# Editing a nanobody against a DUF1499 protein

The starting design is a 112-residue nanobody that sits across a helix and a neighbouring strand of a DUF1499 domain-containing protein from Fusobacteriia. All structures and outcomes here are computed, not measured, and real binding may differ.

Target: MKYILILSLLLLVGCTPATKKETGIIQGKFYPCPTSPNCVSSMVIEKNSHYIKPIVYNNITRNLAKEKIIVILEKSKNTTIIEYNDEYIHAEVRSAFFKFIDDIEFYFPKDKNIIHVRSLARTGYSDFGVNRKRMEKIRVKFYE

Starting nanobody: EVQLVESGGGLVQAGGSLRLSCVASGITVSTSLLAWYRQPPGNERDWVATILPKPIFYADSVKGRFTVSRDNAKNTLYLQMNSLEPEDTATYYCWDLENEIWGQGTLVTVSS

Folding the sequences together gives this model.
Amino acid sequence: MKYILILSLLLLVGCTPATKKETGIIQGKFYPCPTSPNCVSSMVIEKNSHYIKPIVYNNITRNLAKEKIIVILEKSKNTTIIEYNDEYIHAEVRSAFFKFIDDIEFYFPKDKNIIHVRSLARTGYSDFGVNRKRMEKIRVKFYE
Amino acid sequence: EVQLVESGGGLVQAGGSLRLSCVASGITVSTSLLAWYRQPPGNERDWVATILPKPIFYADSVKGRFTVSRDNAKNTLYLQMNSLEPEDTATYYCWDLENEIWGQGTLVTVSS
Repeated sequence: MKYILILSLLLLVGCTPATKKETGIIQGKFYPCPTSPNCVSSMVIEKNSHYIKPIVYNNITRNLAKEKIIVILEKSKNTTIIEYNDEYIHAEVRSAFFKFIDDIEFYFPKDKNIIHVRSLARTGYSDFGVNRKRMEKIRVKFYE
Repeated sequence: EVQLVESGGGLVQAGGSLRLSCVASGITVSTSLLAWYRQPPGNERDWVATILPKPIFYADSVKGRFTVSRDNAKNTLYLQMNSLEPEDTATYYCWDLENEIWGQGTLVTVSS
């Protein structure tokens, strides 16, 4: 009886909207996108609606690819780099008027010339494609 | 013309300390995006630290042992290296992220 109530309460909590969203790398992977359409990730299968292509690089080192992302982010409006280490970059993008926060993540595997990307809104259900558009703009700047 | 000139390298015993300098011209250290890299003998350049106008980020292998600082009056970036290990033996380079300019490097040798 008590365990059924506790289990039911846990299920209700797991169905709440505008939920806590995790960032970071666990065993070489981003946290999964939430079910809401305000998240894109390069680590899902191409048929998934959250899918976005990773950034591919060929003629620069992994470290220089990381530095190029840093320069792009530092020159981007309302963007703050939160974490930067050997294989991972995390930045926040803040709206000046609406207090919306998006998280942008980059993962740099050591043995592949790709940058995995994830971009998500912390709140709401739809971002009207903003996270995808932002990531595509970053891709364009990376190749400039 | 942007130039970066590293100095302060030398031979030091394990457990010792060194301070490297990177004197900049053509840029302002306090507002520039800069980095320290190192190249161990026979290896590729490894990231050490990235210096943004406000935050500084360090590679895991040097956290707690290495500290970056600036002297804006001398337009100079410093790398204080403490608790040196033989694995820290490398040529150390200063790097300007935006202009993509390397310094000439300064050699650090850490003996056992």

Numbering runs sequentially along each chain, without an antibody scheme. On the target's helix, E67 takes hydrogen bonds from binder Y37 and T50, E74 meets binder L33 and L52, and K75 forms a salt bridge with binder E98. The nanobody's F57 lies along target strand I81 to Y84, with framework W47 covering target Y84 to D86.

Each mutant is compared with the baseline, the best design so far.

## L33Y

Should L33Y be considered a gain-of-binding mutant?

Prediction: No, it loses a great deal of binding. In CDR1, L33 rests against target V71 and E74. With tyrosine, the nanobody cannot be placed reliably, perhaps because the larger ring crowds the helix.

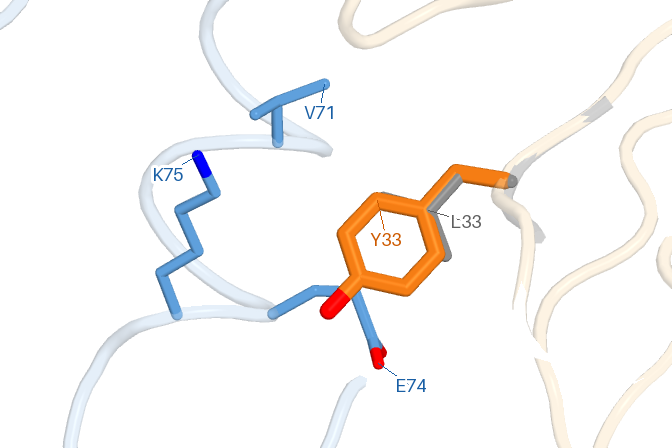
L33Y beside target V71, E74 and K75, with the old side chain gray, the new one orange and target residues blue. Throughout, dashed lines are the polar contacts of just the one model drawn; the text follows the consensus of the predictions, so the two can differ.

## T50R/P53V

True or false: compared with the baseline, T50R/P53V changes binding very little.

Prediction: False; binding deteriorates sharply. In CDR2, T50 hydrogen-bonds to target E67 and touches Y84, while P53 only grazes target E74. The mutant has no dependable docking, and either edit could be responsible.

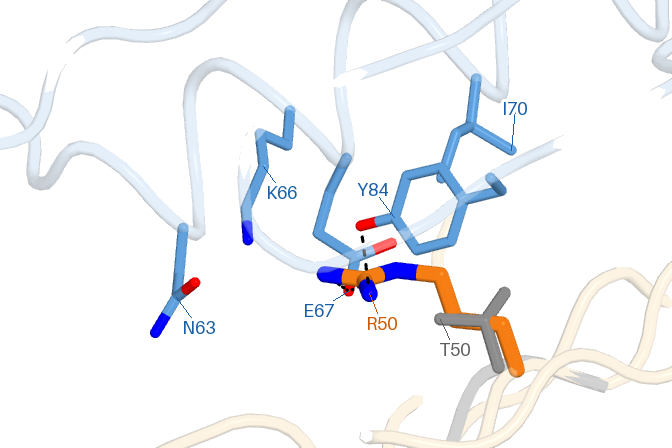
T50R near target E67, I70 and Y84.

## L33S/F57Y

Is L33S/F57Y going to bind the target worse?

Prediction: Yes, far worse. Serine shortens the side chain facing target V71 and E74, and tyrosine adds a hydroxyl to the CDR2 ring covering the strand. No convincing complex emerges, and the two effects cannot be separated.

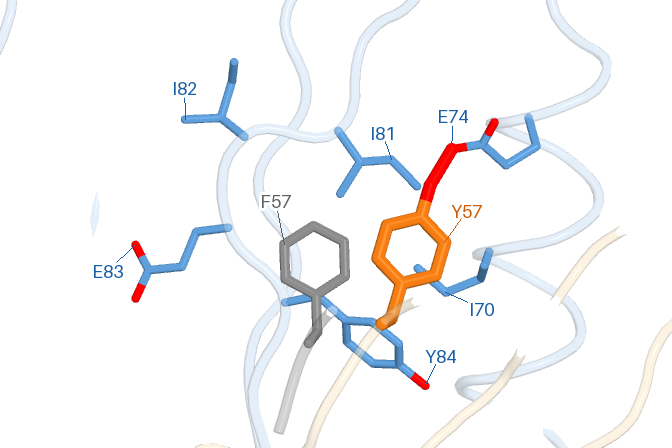
F57Y beside target I81, I82, E83 and Y84.

## L52Y

Is L52Y expected to be affinity-enhancing or affinity-reducing?

Prediction: Strongly reducing. L52, in CDR2, leans on target E74. Tyrosine leaves the binding orientation uncertain, suggesting that a long, rigid ring fits poorly here.

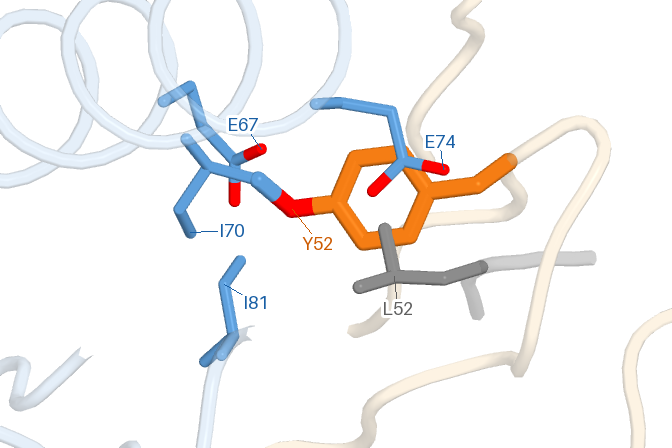
L52Y near target I70, E74 and I81.

## A35K

Does A35K retain less affinity for the target than the baseline?

Prediction: Yes, much less. A35, in CDR1, just brushes target E67. Lysine could in principle pair with that acid, yet no reliable complex forms. There may be too little room for it.

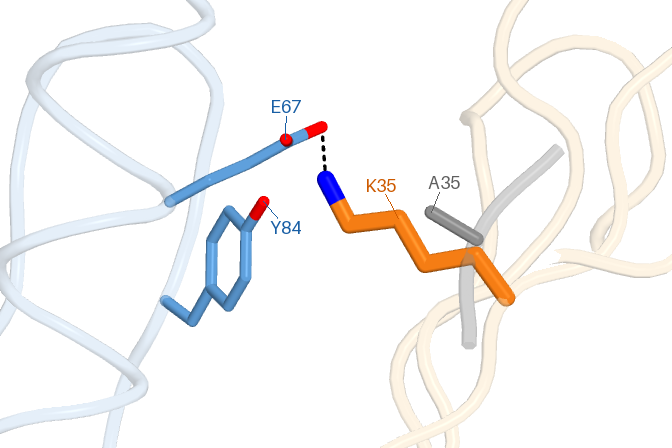
A35K with target E67 and Y84.

## L33F/F57Y

What's L33F/F57Y likely to do to binding?

Prediction: Likely diminish it greatly. Both side chains grow, one facing target V71 and E74 and the other the strand, and the docking becomes unclear. Added bulk is a plausible cause at either site.

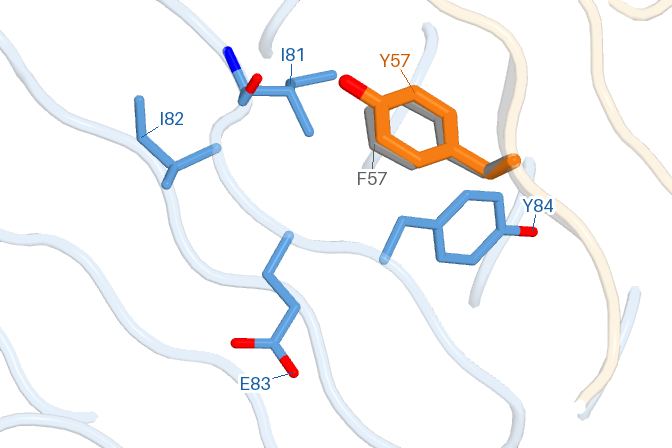
F57Y overlaid on the baseline pose, beside target I81 to Y84.

## A35K/T50K

Should A35K/T50K count as a gain-of-binding mutant?

Prediction: No, it loses binding heavily. Two lysines replace small residues near target E67, and the nanobody finds no settled position. A35K already does this alone, so the effect of T50K is unknown.

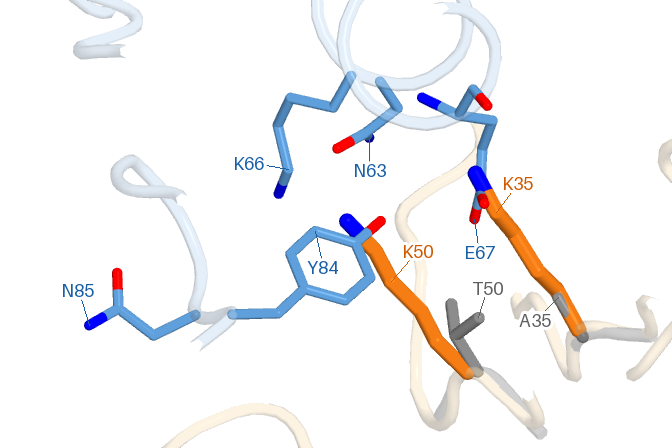
A35K/T50K overlaid on the baseline pose, near target K66, E67 and Y84.

## L52F

True or false: L52F leaves binding close to the baseline's.

Prediction: False; binding falls steeply. Phenylalanine in place of the leucine against target E74 gives no trustworthy complex. Since it lacks tyrosine's hydroxyl, the ring itself looks like the problem.

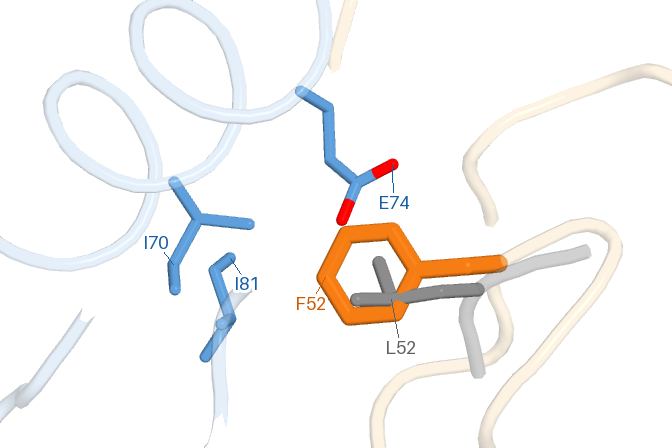
L52F near target I70, E74 and I81.

## N99R

Is N99R going to bind the target worse?

Prediction: No, better. Neither asparagine nor arginine at this CDR3 position keeps a lasting contact with the target, so contacts do not explain the gain. N99R joins the baseline.

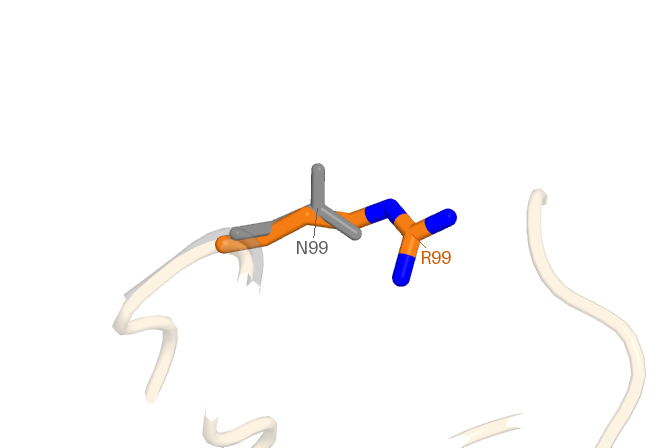
N99R, with no target residue close enough to draw.

## E100K

Is E100K expected to enhance or reduce affinity?

Prediction: Expected to enhance it. In CDR3, E100 has no consistent partner, and lysine only skims target L64. Elsewhere, binder W95 gains a hydrogen bond to target E67 as T50 loses its own, and contact with target I70 passes from binder L97 to L52. The charge reversal may suit this acid-rich site. E100K is carried forward.

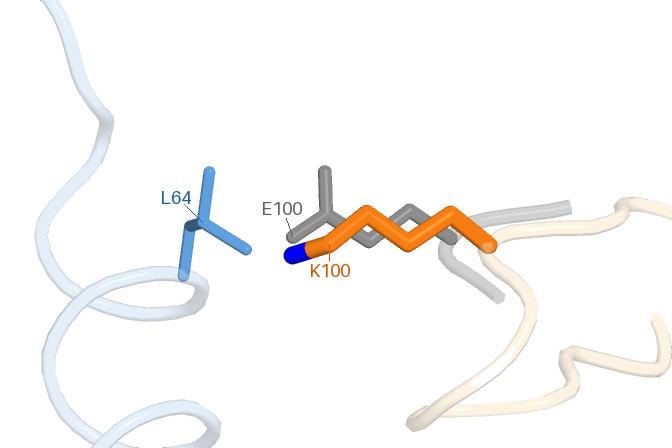
E100K beside target L64.

## P55T/W95R

Does P55T/W95R retain less affinity than the baseline?

Prediction: No, it holds more. In CDR3, tryptophan's hydrogen bond to target E67 gives way to an arginine that lies against the acid and forms a salt bridge. Binder L97 regains target I70 but leaves V71. Position 55, in CDR2, has no regular contact before or after. The charge pair is a plausible explanation, but neither edit is tested alone. Both enter the baseline.

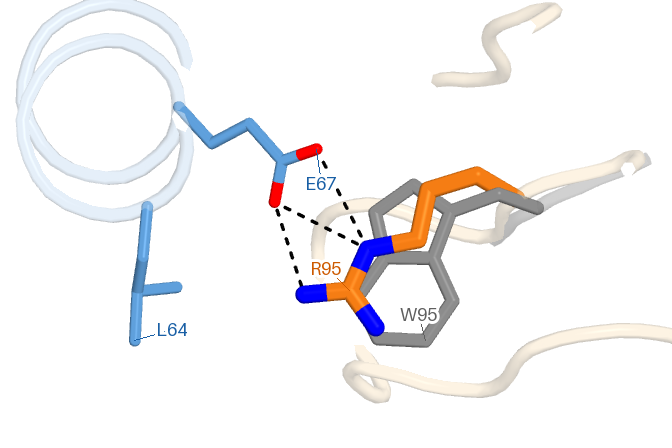
W95R with target L64 and E67.

## L52W

What's L52W likely to do to binding?

Prediction: Likely diminish it severely. Tryptophan replaces the leucine touching target E74, and no credible placement remains. As with tyrosine and phenylalanine, the ring seems too bulky.

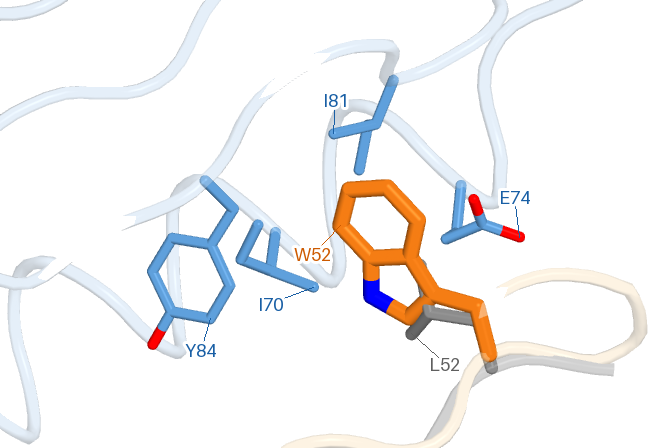
L52W overlaid on the baseline pose, near target I70, E74, I81 and Y84.

## T50W

Should T50W be considered a gain-of-binding mutant?

Prediction: No, it loses binding. Threonine touches target Y84; tryptophan keeps that contact, adds a hydrogen bond there and reaches E67 and I70. However, framework Y37 stops packing against target N63 and E67, and framework R45 loses its backbone hydrogen bond to N63. The local gains apparently fail to repay those losses.

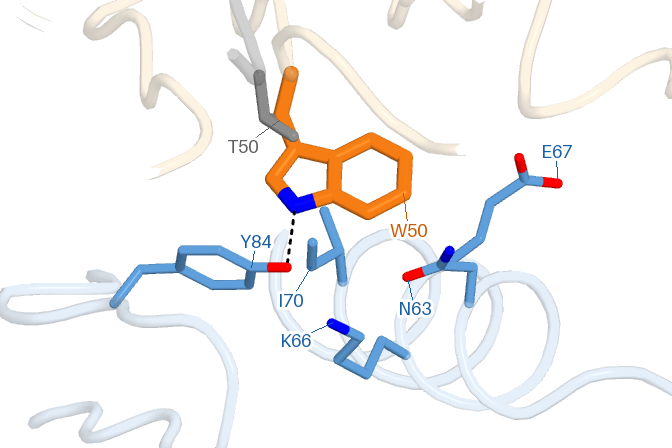
T50W among target N63, E67, I70 and Y84.

## F57R

True or false: compared with the baseline, F57R changes binding very little.

Prediction: False; binding deteriorates greatly. Phenylalanine spans target I81 to Y84, whereas arginine packs only against Y84 and hydrogen-bonds to the I82 backbone. That bond seems a poor substitute for the ring's broad face.

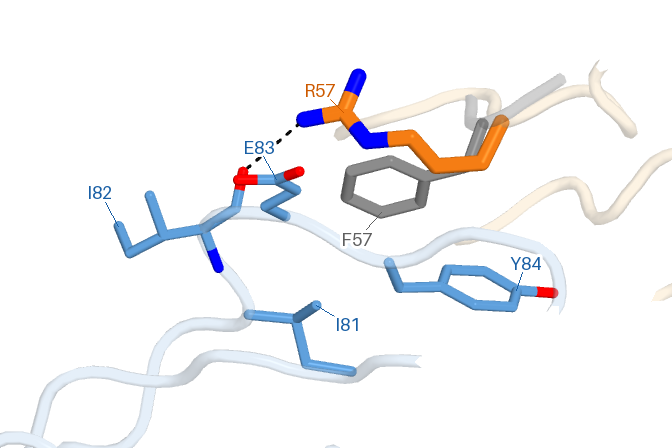
F57R beside target I81 to Y84.

## F57L/E98R

Is F57L/E98R going to bind the target worse?

Prediction: Yes, much worse. Along the target's strand, leucine keeps only Y84. In CDR3, E98R gives up target V71 and replaces the salt bridge to K75 with neighbouring positive charges. Both edits look costly, though their shares are unknown.

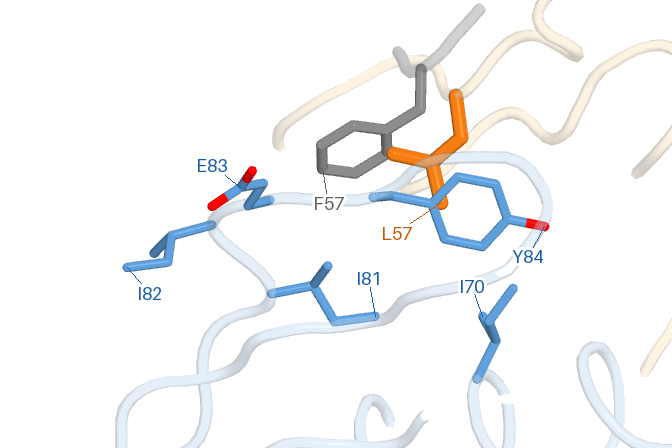
F57L near target I70 and I81 to Y84.

## L97N

Is L97N expected to be affinity-enhancing or affinity-reducing?

Prediction: Sharply reducing. L97, in CDR3, nestles against target E67 and I70. Asparagine hydrogen-bonds to E67 instead, and the nanobody shifts, parting its L33 from target E74. Leucine's nonpolar bulk probably helps hold the orientation.

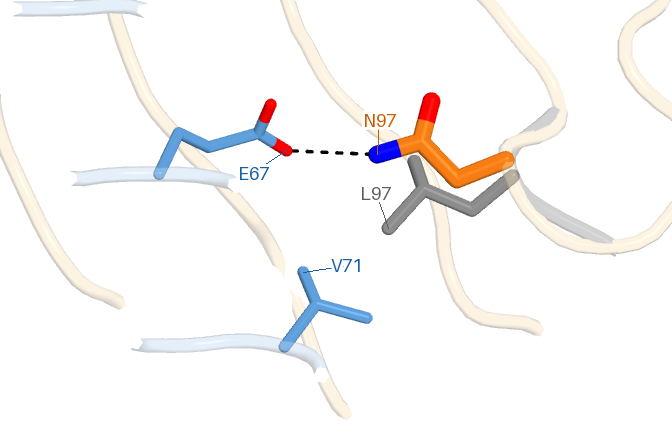
L97N near target E67 and V71, with the baseline overlaid on the mutant's pose.

## F57V

Does F57V retain less affinity than the baseline?

Prediction: Yes, it retains less. Valine still touches target Y84 but lets go of I81, I82 and E83. Being hydrophobic appears insufficient without phenylalanine's reach.

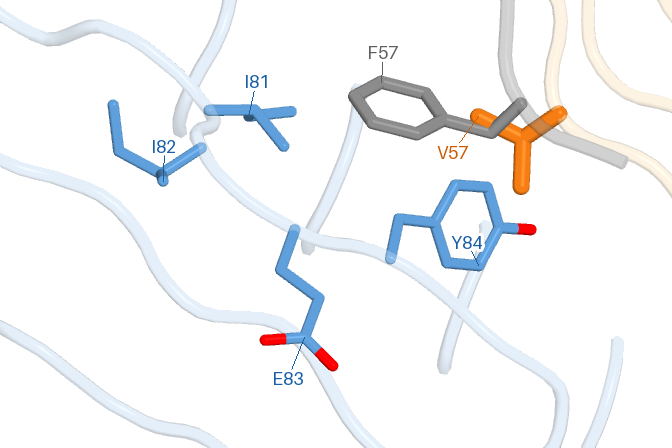
F57V beside target I81 to Y84.

## T50I/P53D

What's T50I/P53D likely to do to binding?

Prediction: Likely diminish it greatly. T50 meets target Y84 and P53 lies at the fringe of target E74, but the mutant has no clear docking. Isoleucine may crowd its site, or aspartate may repel E74 or loosen the loop.

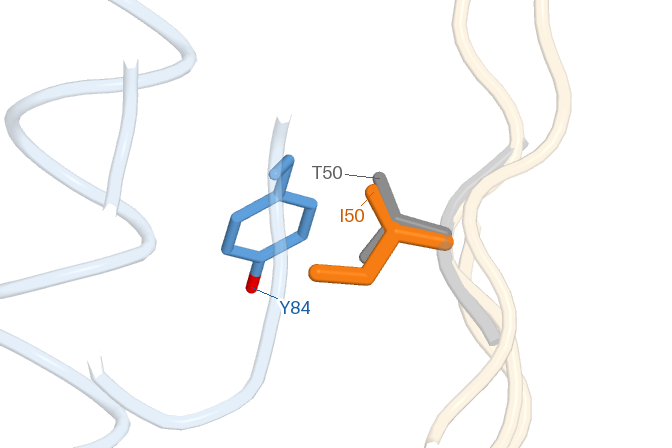
T50I overlaid on the baseline pose, beside target Y84.

## The resulting design

The best design carries P55T/W95R/N99R/E100K. It is predicted to bind far better than the start, with a confidently modelled interface.

Final nanobody: EVQLVESGGGLVQAGGSLRLSCVASGITVSTSLLAWYRQPPGNERDWVATILPKTIFYADSVKGRFTVSRDNAKNTLYLQMNSLEPEDTATYYCRDLERKIWGQGTLVTVSS

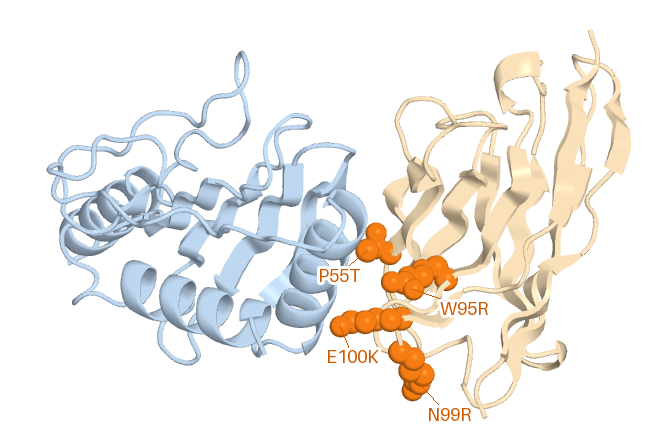
The final complex, with the target pale blue, the binder pale orange and the edited side chains as orange spheres.

## What this target wants

Along the target's strand, the predictions favor broad aromatic faces: binder F57 over I81 to Y84, and the unvaried W47 over Y84 to D86. Along the helix, they favor leucines at binder positions 33, 52 and 97, together covering target E67, I70, V71 and E74.

Polar partners complete the modelled interface. Binder R95 and Y37 engage target E67, binder E98 pairs with target K75, and binder R45 makes a backbone hydrogen bond with target N63. Positive side chains are favored at binder positions 99 and 100 despite little direct contact, while positions 35 and 50 do best left small.

In the binder, the predictions argue against aromatic rings at 52, tyrosine at 33, lysine at 35, tryptophan at 50, valine or arginine at 57, and asparagine at 97. Above all, they favor preserving close packing over trading it for a new hydrogen bond.